# Shaping a nanobody against a clostridial DUF327 protein

A phenylalanine stood out on the target surface, its ring presented to the nanobody beside a stretch of helix bearing both charged and hydrophobic side chains. The target was a DUF327 domain-containing protein from Clostridia, possibly a single domain of it. All structures and binding outcomes described here were predicted by computation, and none was measured.

Target sequence: MEIQRINSNTPVKRDKPSIGEKKSFAQSFSFAKEKKNDEQLKRMLDDIKKKGNRLAITKCYADVKSYKNMIKEYLESVLSYMYDVKKDISFWQTQYFITVDVIDNKLEELTQALLENQGENIDIASTIDEISGLIVDIYK

Starting nanobody (VHH): EVQLVESGGGVVQPGGSLRLSCVASRIDFSESMMAWYRQTPGNQRDWLATINKEGNKFYADSVKGRFTVSRDNAKNTVYLQMNSLRPEDTALYYCRDWWTDYWGQGTLVTVSS

The two are predicted to dock like this:
């Protein structure tokens, strides 16, 4: 019985690929895949800002959860991008994870405020603006 | 719902080593981004190390070269091998899955002469 040694880097969902390994002929034609490029990351950031603006209006838990998930996906995409395209990220990655921890704490404040109906005790719009600033700073 | 159980903490002399374990349940561990943090009383928790689902490892400067994060997806376990321990490493150590909001109770590490 052979235990499959899986490549832990398989970001692809729709069609196949392996990471770090030159894939077949068709790969080079159809598919510059899944890794976000700079333009895609900026678009994800714009979508996060739109969701944040909606959350500031709706003040509901479902929008907080969606906002958190969009942010987490973006942050992971930025990390993967920087890891693959930069040669020396030692200083950047330390700042990245410190900043991610600050973002996470602020997201938890939002979540708790809305779950416990304490929205009036927190300035939701200001907190969203702070999160947006931190997210923008992470990719500079 | 999600459970994270840290273990392996204890008392050790400066320069010593410990291996922490964190068993996670009721998460999709193979898709997780697992991280280690530590906290001293009265302070915010500090990020130490992260291992993503692809096995890429990231470290804070304060522990780089001394600590090693690793994972065993078959056992739903993330590890932190801590070498060359210093009194400043005394803290309560937590693991976390970035994709969930759950924290464990932590495991205490005390480094004292």
């Amino acid at each position: 019985m052979e235990i499959q040694r899986i490549n832990s880097n398989t970001p692809v969902k729709r069609d196949k690929p392996s990471i770090g390994e030159k894939k077949s002929f068709a790969q080079s034609f159809s598919f510059a895949k899944e890794k976000k490029n700079d333009e895609q990351l900026k678009r994800m950031l714009d979508d996060i800002k739109k969701k944040g603006n909606r959350l500031a209006i709706t003040k509901c838990y479902a929008d907080v959860k969606s906002y958190k998930n969009m942010i987490k996906e973006y942050l992971e995409s930025v990390l993967s991008y920087m890891y693959d395209v930069k040669k020396d990220i030692s200083f950047w990655q330390t700042q990245y994870f410190i900043t991610v921890d600050v973002i996470d704490n602020k997201l938890e404040e939002l979540t708790q405020a809305l779950l416990e109906n304490q929205g009036e005790n927190i300035d939701i719009a200001s907190t969203i603006d702070e999160i947006s600033g931190l997210i923008v700073d992470i990719y500079k | 719902e999600v459970q994270l159980v840290e273990s392996g903490g204890g008392v050790v002399q400066p320069g010593g080593s410990l291996r922490l374990s964190c068993v996670a349940s009721r998460i999709d561990f193979s898709e997780s981004m697992m991280a280690w943090y530590r906290q001293t009383p009265g302070n915010q928790r500090d990020w130490l190390a992260t291992i993503n689902k692809e096995g890429n490892k990231f470290y804070a400067d304060s522990v780089k070269g001394r600590f090693t994060v690793s994972r065993d997806n078959a056992k739903n376990t993330v590890y932190l091998q801590m070498n060359s321990l210093r009194p400043e490493d005394t803290a309560l150590y937590y693991c976390r899955d970035w994709w969930t909001d759950y924290w464990g109770q932590g495991t205490l590490v005390t480094v004292s002469s």

Residues are numbered sequentially along each chain, without an antibody numbering scheme. In the starting model, the binder's framework residue Trp47 and CDR2 residues Thr50 and Phe58 lay against that phenylalanine, target Phe97, while CDR3 reached target Lys68, Lys72, Glu76 and Asp104. Each round edited the reference, meaning the best design up to that point.

## 1. Tyr59Pro + Thr100Met

The binder with Tyr59Pro + Thr100Met was predicted to be a weaker hit than the reference. Tyr59 in CDR2 had only grazed target Gln93 and Thr94, and Thr100 in CDR3 had grazed target Lys72, yet the variant could not be placed with confidence. Proline may have distorted the backbone beside the binder's Phe58, although the edits could not be judged separately. Neither was kept.

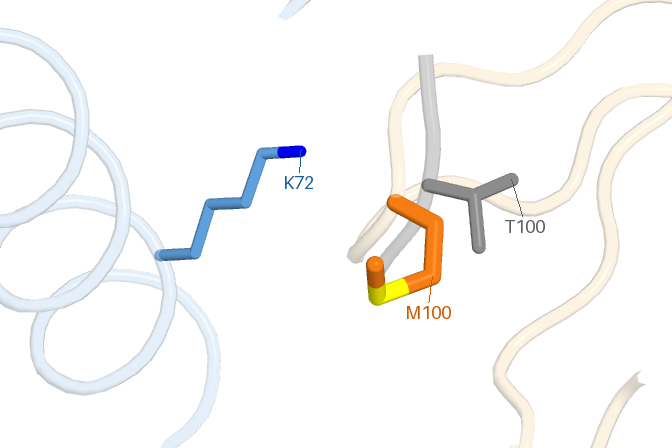
Thr100Met near target Lys72, laid onto the reference pose, with the old side chain gray, the new one orange and target residues blue. Only one of the repeated predictions is pictured each time, with dashes for its possible hydrogen bonds; the text goes by what most predictions agree on, which may be fewer bonds.

## 2. Met33Lys + Glu54Leu

The binder bearing Met33Lys + Glu54Leu was expected to hold the target far less well than the reference. Met33 in CDR1 had lightly touched target Leu79, while Glu54 in CDR2 had no steady partner. No reliable pose emerged. A charge beside a hydrophobic leucine could have been costly, but either edit might have been responsible, and both were discarded.

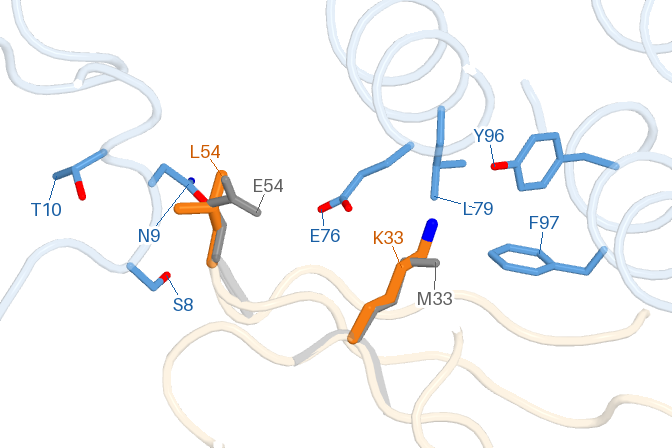
Met33Lys + Glu54Leu laid onto the reference pose, with target Glu76, Leu79, Tyr96 and Phe97.

## 3. Phe58Lys

Variant Phe58Lys showed a large loss in predicted affinity. The CDR2 phenylalanine had nestled among target Leu79, Tyr83, Gln93 and Phe97, and without it the binder had no well-defined placement. This largely hydrophobic patch presumably suited a flat ring better than a flexible chain whose charged tip needs water. Phe58 was retained.

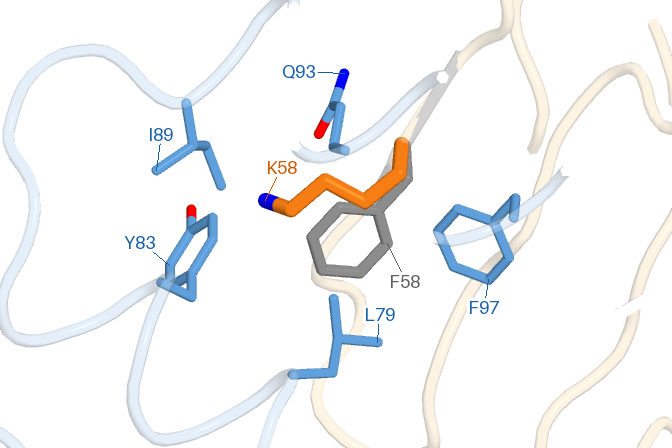
Phe58Lys laid onto the reference pose, among target Leu79, Tyr83, Gln93 and Phe97.

## 4. Trp99Leu + Thr100Ile

Relative to the reference, Trp99Leu + Thr100Ile greatly strengthened the modelled association. In CDR3, Trp99 had rested on target Lys72, Glu73 and Glu76, with a hydrogen bond to the last. Leu99 instead lay against target Lys72 and Asp104, and Ile100 packed on the lysine that threonine had only brushed. Lysine has a long hydrocarbon stem, which these aliphatic side chains plausibly covered well.

The pose also shifted. Binder Met33 settled onto target Leu79, and binder Trp98 gained target Glu76 and Tyr96 while losing its packing and backbone hydrogen bond with Lys72. The hydrogen bond from binder Asp61 to target Thr94 also disappeared. The gain could not be assigned to either edit alone, and both entered the new reference.

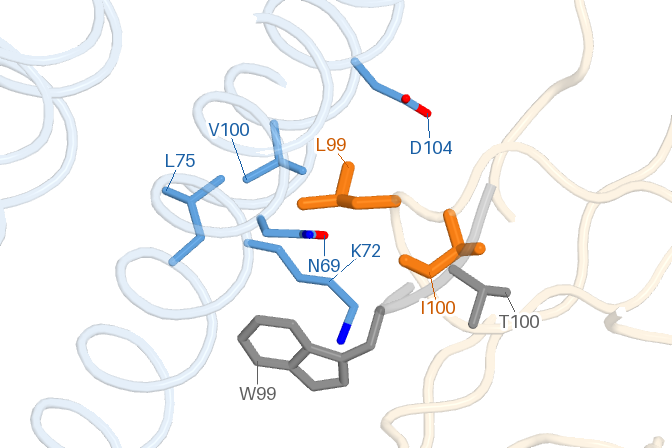
Trp99Leu + Thr100Ile with target Lys72, Leu75, Val100 and Asp104, the old binder laid onto the new pose.

## 5. Asn56Tyr

For Asn56Tyr, the prediction was a large loss in affinity. Asn56 in CDR2 had lain against target Tyr83, and the variant gave no trustworthy pose. Although two tyrosines can stack favorably, there may have been too little room for another ring here. The edit was dropped.

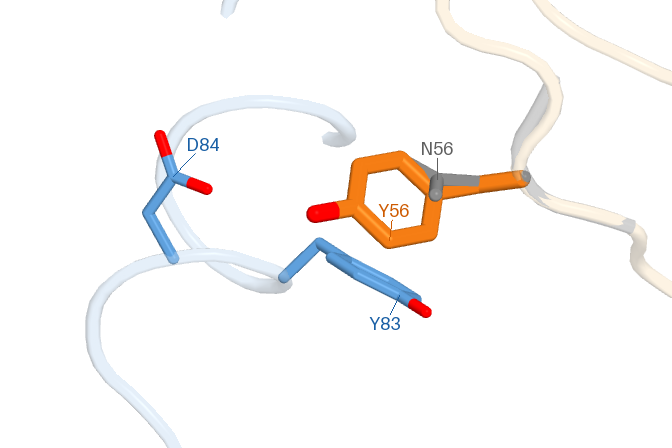
Asn56Tyr laid onto the reference pose, beside target Tyr83 and Asp84.

## 6. Asn56Tyr + Trp98Phe

With Asn56Tyr + Trp98Phe, binding was expected to fall far below that of the reference. Asn56 had contacted target Tyr83, and Trp98 in CDR3 had covered target Leu75, Glu76, Tyr96, Phe97 and Val100. Again the placement was uncertain. Because Tyr56 alone had produced the same result, this round revealed little about the smaller ring at position 98. The reference stood.

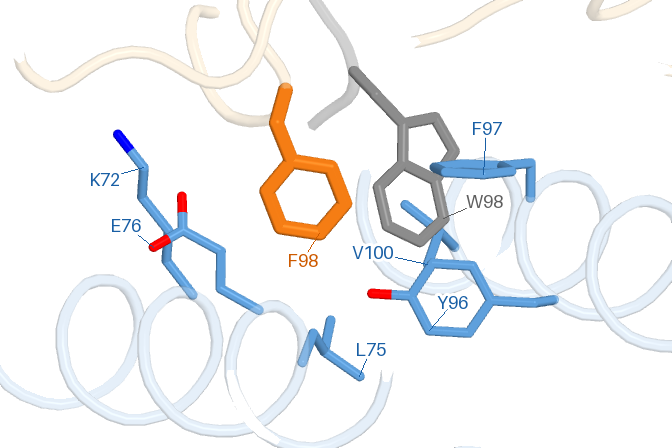
Trp98Phe with target Lys72, Leu75, Glu76, Tyr96, Phe97 and Val100.

## 7. Met33Ile

The binder with Met33Ile was computed to be a much weaker hit than the reference. Met33 had by then been resting on target Glu76 and Leu79, whereas the isoleucine variant lacked a dependable pose. Hydrophobicity alone seemed insufficient: methionine's flexible, unbranched chain may have reached where a side chain branched near the backbone could not. Met33 stayed.

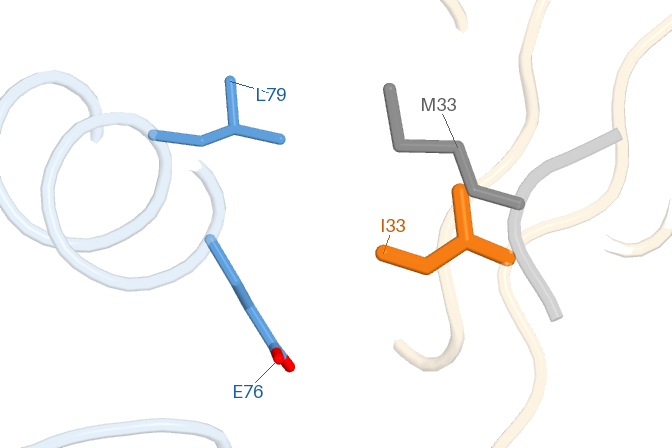
Met33Ile beside target Glu76 and Leu79.

## 8. Trp98Phe

The binder bearing Trp98Phe was predicted to hold the target far better than the reference. Phenylalanine kept the contacts with target Leu75, Glu76 and Val100, gave up Tyr96 and Phe97, and restored both the packing and the backbone hydrogen bond with Lys72. As the pose shifted, binder Glu54 also formed a hydrogen bond to target Ser80.

The smaller ring probably let CDR3 seat more snugly against the helix. This single edit became part of the reference, and it implied that the loss in round 6 had come from Tyr56.

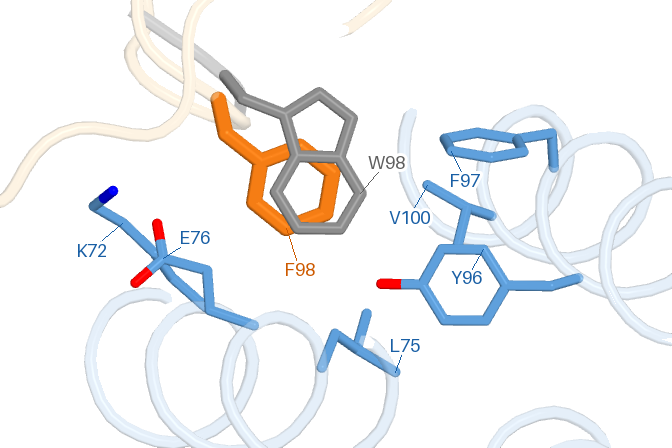
Trp98Phe among target Lys72, Leu75, Glu76, Tyr96, Phe97 and Val100.

## 9. Phe98Trp + Asp101Met

Variant Phe98Trp + Asp101Met suffered a large loss in computed affinity. In a shifted pose, the restored tryptophan regained target Tyr96 but again lost Lys72. Asp101 in CDR3 had formed a salt bridge with target Lys68 while lying close to the like-charged Asp104 and Glu108. Methionine removed both attraction and repulsion, and packed on target Glu108. Reversing round 8 could itself have explained the decline, leaving the effect of Met101 unresolved. Neither edit was adopted.

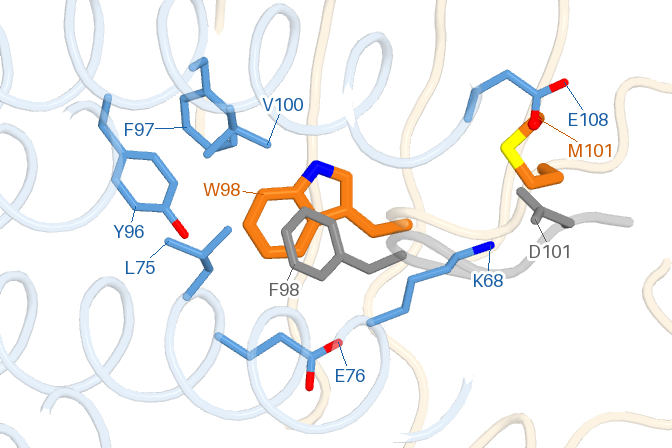
Phe98Trp + Asp101Met with target Lys68, Leu75, Glu76, Tyr96, Val100 and Glu108.

## 10. Met33Asn + Glu54Asp

Relative to the reference, Met33Asn + Glu54Asp sharply weakened the predicted association. Met33 had packed on target Glu76 and Leu79, and Glu54 had been hydrogen-bonded to target Ser80. The variant could not be positioned reliably. Both replacements were shorter, and asparagine was also polar, so either contact might have been lost. The pair was set aside.

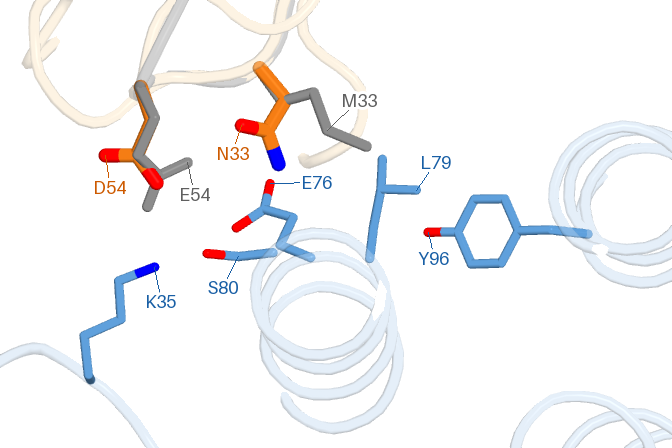
Met33Asn + Glu54Asp laid onto the reference pose, with target Lys35, Glu76, Leu79 and Ser80.

## 11. Phe58His + Phe98Glu

The modelling of Phe58His + Phe98Glu pointed to a large loss in affinity. The binder adopted a different pose, abandoning the patches around target Phe97 and Leu75 that its phenylalanines had covered. His58 now touched target Met70 and hydrogen-bonded to Glu73, while Glu98 paired with target Lys51 near the like-charged Asp63. These new polar contacts apparently could not replace the hydrophobic packing, and the reference was unchanged.

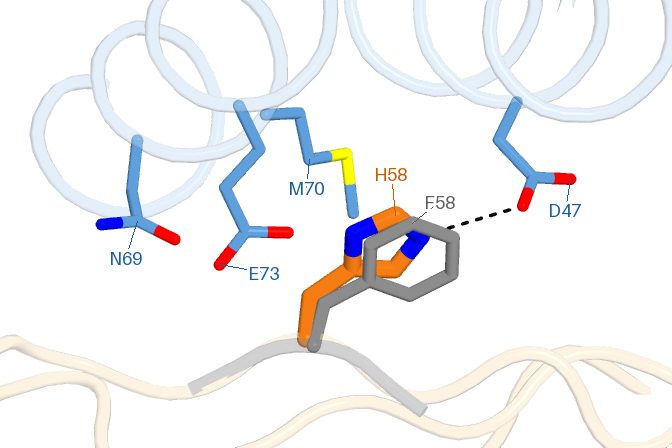
Phe58His with target Asp47, Asn69, Met70 and Glu73, the old binder laid onto the new pose.

## 12. Leu99Tyr + Ile100Thr

With Leu99Tyr + Ile100Thr, binding was expected to decrease greatly. In a different pose, Tyr99 kept target Lys72 but exchanged Asp104 for packing and a hydrogen bond with Glu76, much as the original tryptophan had been arranged. Thr100 made no lasting contact where isoleucine had covered Lys72. The result echoed round 4 in favoring the aliphatic pair, again without separating its members. Both edits were rejected.

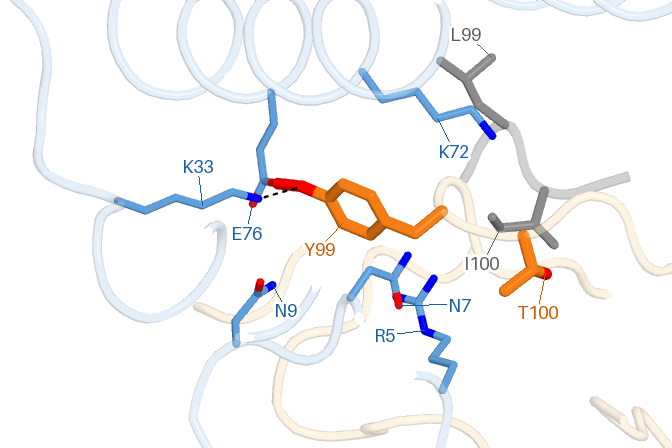
Leu99Tyr + Ile100Thr with target Lys72 and Glu76, the old binder laid onto the new pose.

## 13. Glu54Asp

The binder with Glu54Asp was predicted to be a weaker hit than the reference. The shorter acid traded the hydrogen bond to target Ser80 for a salt bridge with Lys35 in a target loop, and binder Asp101 no longer lay close to target Asp104. These seemingly helpful changes did not explain the loss, though an exposed salt bridge often contributes little. The milder decline suggested that Asn33 had added to the loss in round 10. Glu54 was kept.

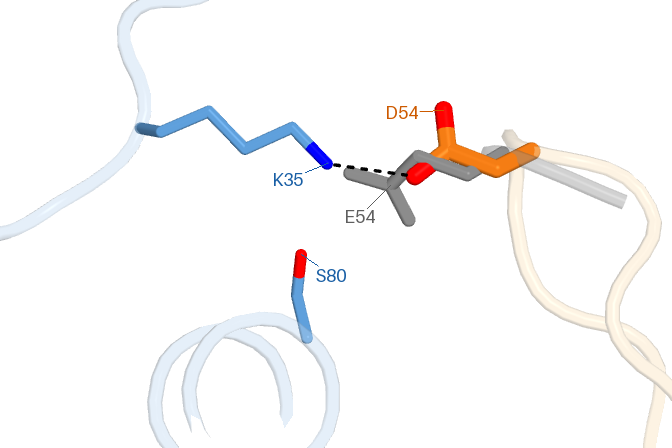
Glu54Asp with target Lys35 and Ser80.

## 14. Asn56Ile

The binder bearing Asn56Ile was expected to hold the target less well than the reference. Isoleucine packed on target Tyr83 as asparagine had, but the hydrogen bond between binder Glu54 and target Ser80 vanished. Taken with Tyr56, this suggested that bulkier, more hydrophobic residues unsettled this part of CDR2. Asn56 remained.

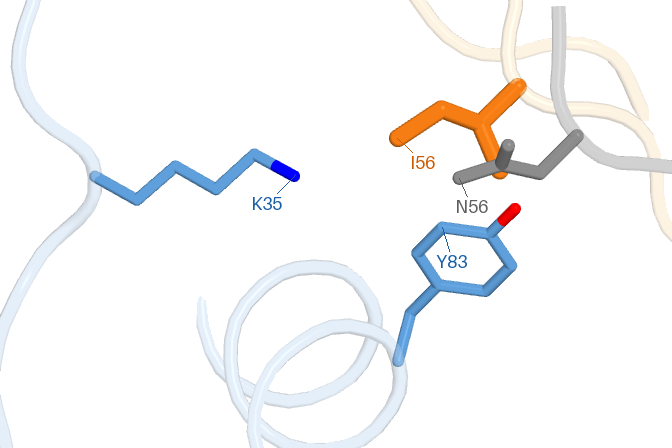
Asn56Ile with target Lys35 and Tyr83.

## 15. Tyr59Phe + Leu99Phe

Variant Tyr59Phe + Leu99Phe showed a loss in predicted affinity. Phe59 formed a backbone hydrogen bond with target Gln93, which tyrosine had merely skimmed. Phe99 retained target Lys72 and Asp104 and spread onto Ile71, Leu75, Val100, Ile103 and Leu107. However, the pose shifted, and target Lys72 lost its hydrogen bond to the binder's Phe98 backbone and its packing with Ile100. Binder Asp101 also moved away from target Glu108. The broader hydrophobic contact may have displaced its neighbors, although neither edit was isolated. Neither was carried forward.

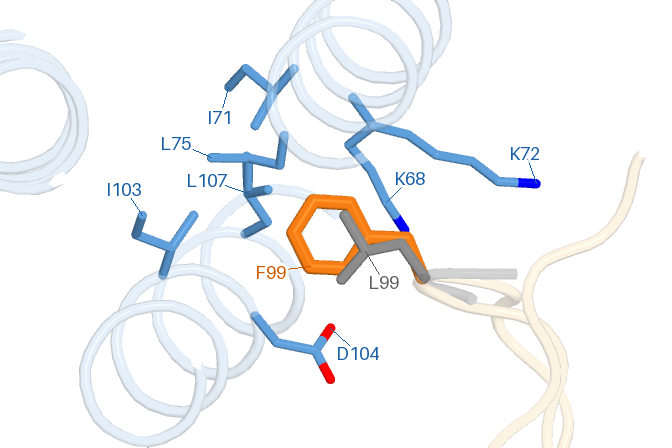
Leu99Phe with target Ile71, Lys72, Leu75, Ile103, Asp104 and Leu107.

## What the target asked of a binder

The best design was the one from round 8, carrying Trp98Phe + Trp99Leu + Thr100Ile. It had a confidently modelled interface and was predicted to bind far better than the starting nanobody.

Final sequence: EVQLVESGGGVVQPGGSLRLSCVASRIDFSESMMAWYRQTPGNQRDWLATINKEGNKFYADSVKGRFTVSRDNAKNTVYLQMNSLRPEDTALYYCRDFLIDYWGQGTLVTVSS

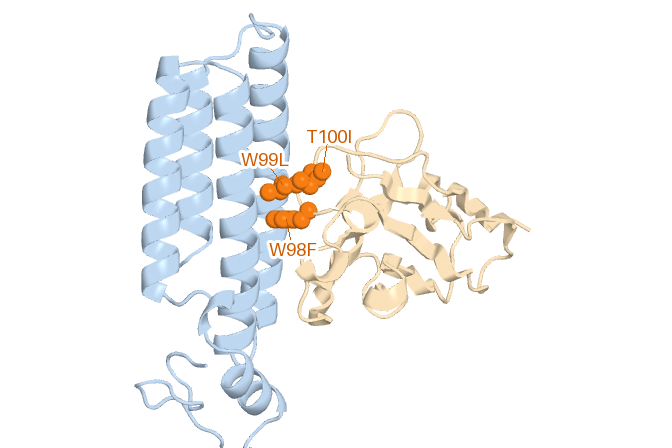
The final complex, with the target pale blue, the binder pale orange and the side chains that differ from the start as orange spheres.

The predictions favored two packed regions. Around target Leu79, Tyr83 and Phe97, they preferred the binder's aromatic Phe58, supported by Trp47 and Thr50, together with a flexible methionine at 33 and a compact asparagine at 56. Glutamate at binder position 54, reaching target Ser80, was preferred to aspartate.

Around target Lys72, Leu75 and Val100, they favored phenylalanine over tryptophan at binder position 98, followed by the aliphatic pair Leu99 and Ile100. Salt bridges bordered this region, joining binder Arg96, Asp97 and Asp101 to target Asp104, Lys72 and Lys68 respectively, though their individual worth was not established.

The predictions argued against a charge at binder position 58, branching at 33 and added bulk at 56. Variants with a ring at 99 or polar residues replacing both phenylalanines also fared worse. Extra contacts were no guarantee of better predicted binding, and the models favored side chains that let both regions sit against the target together.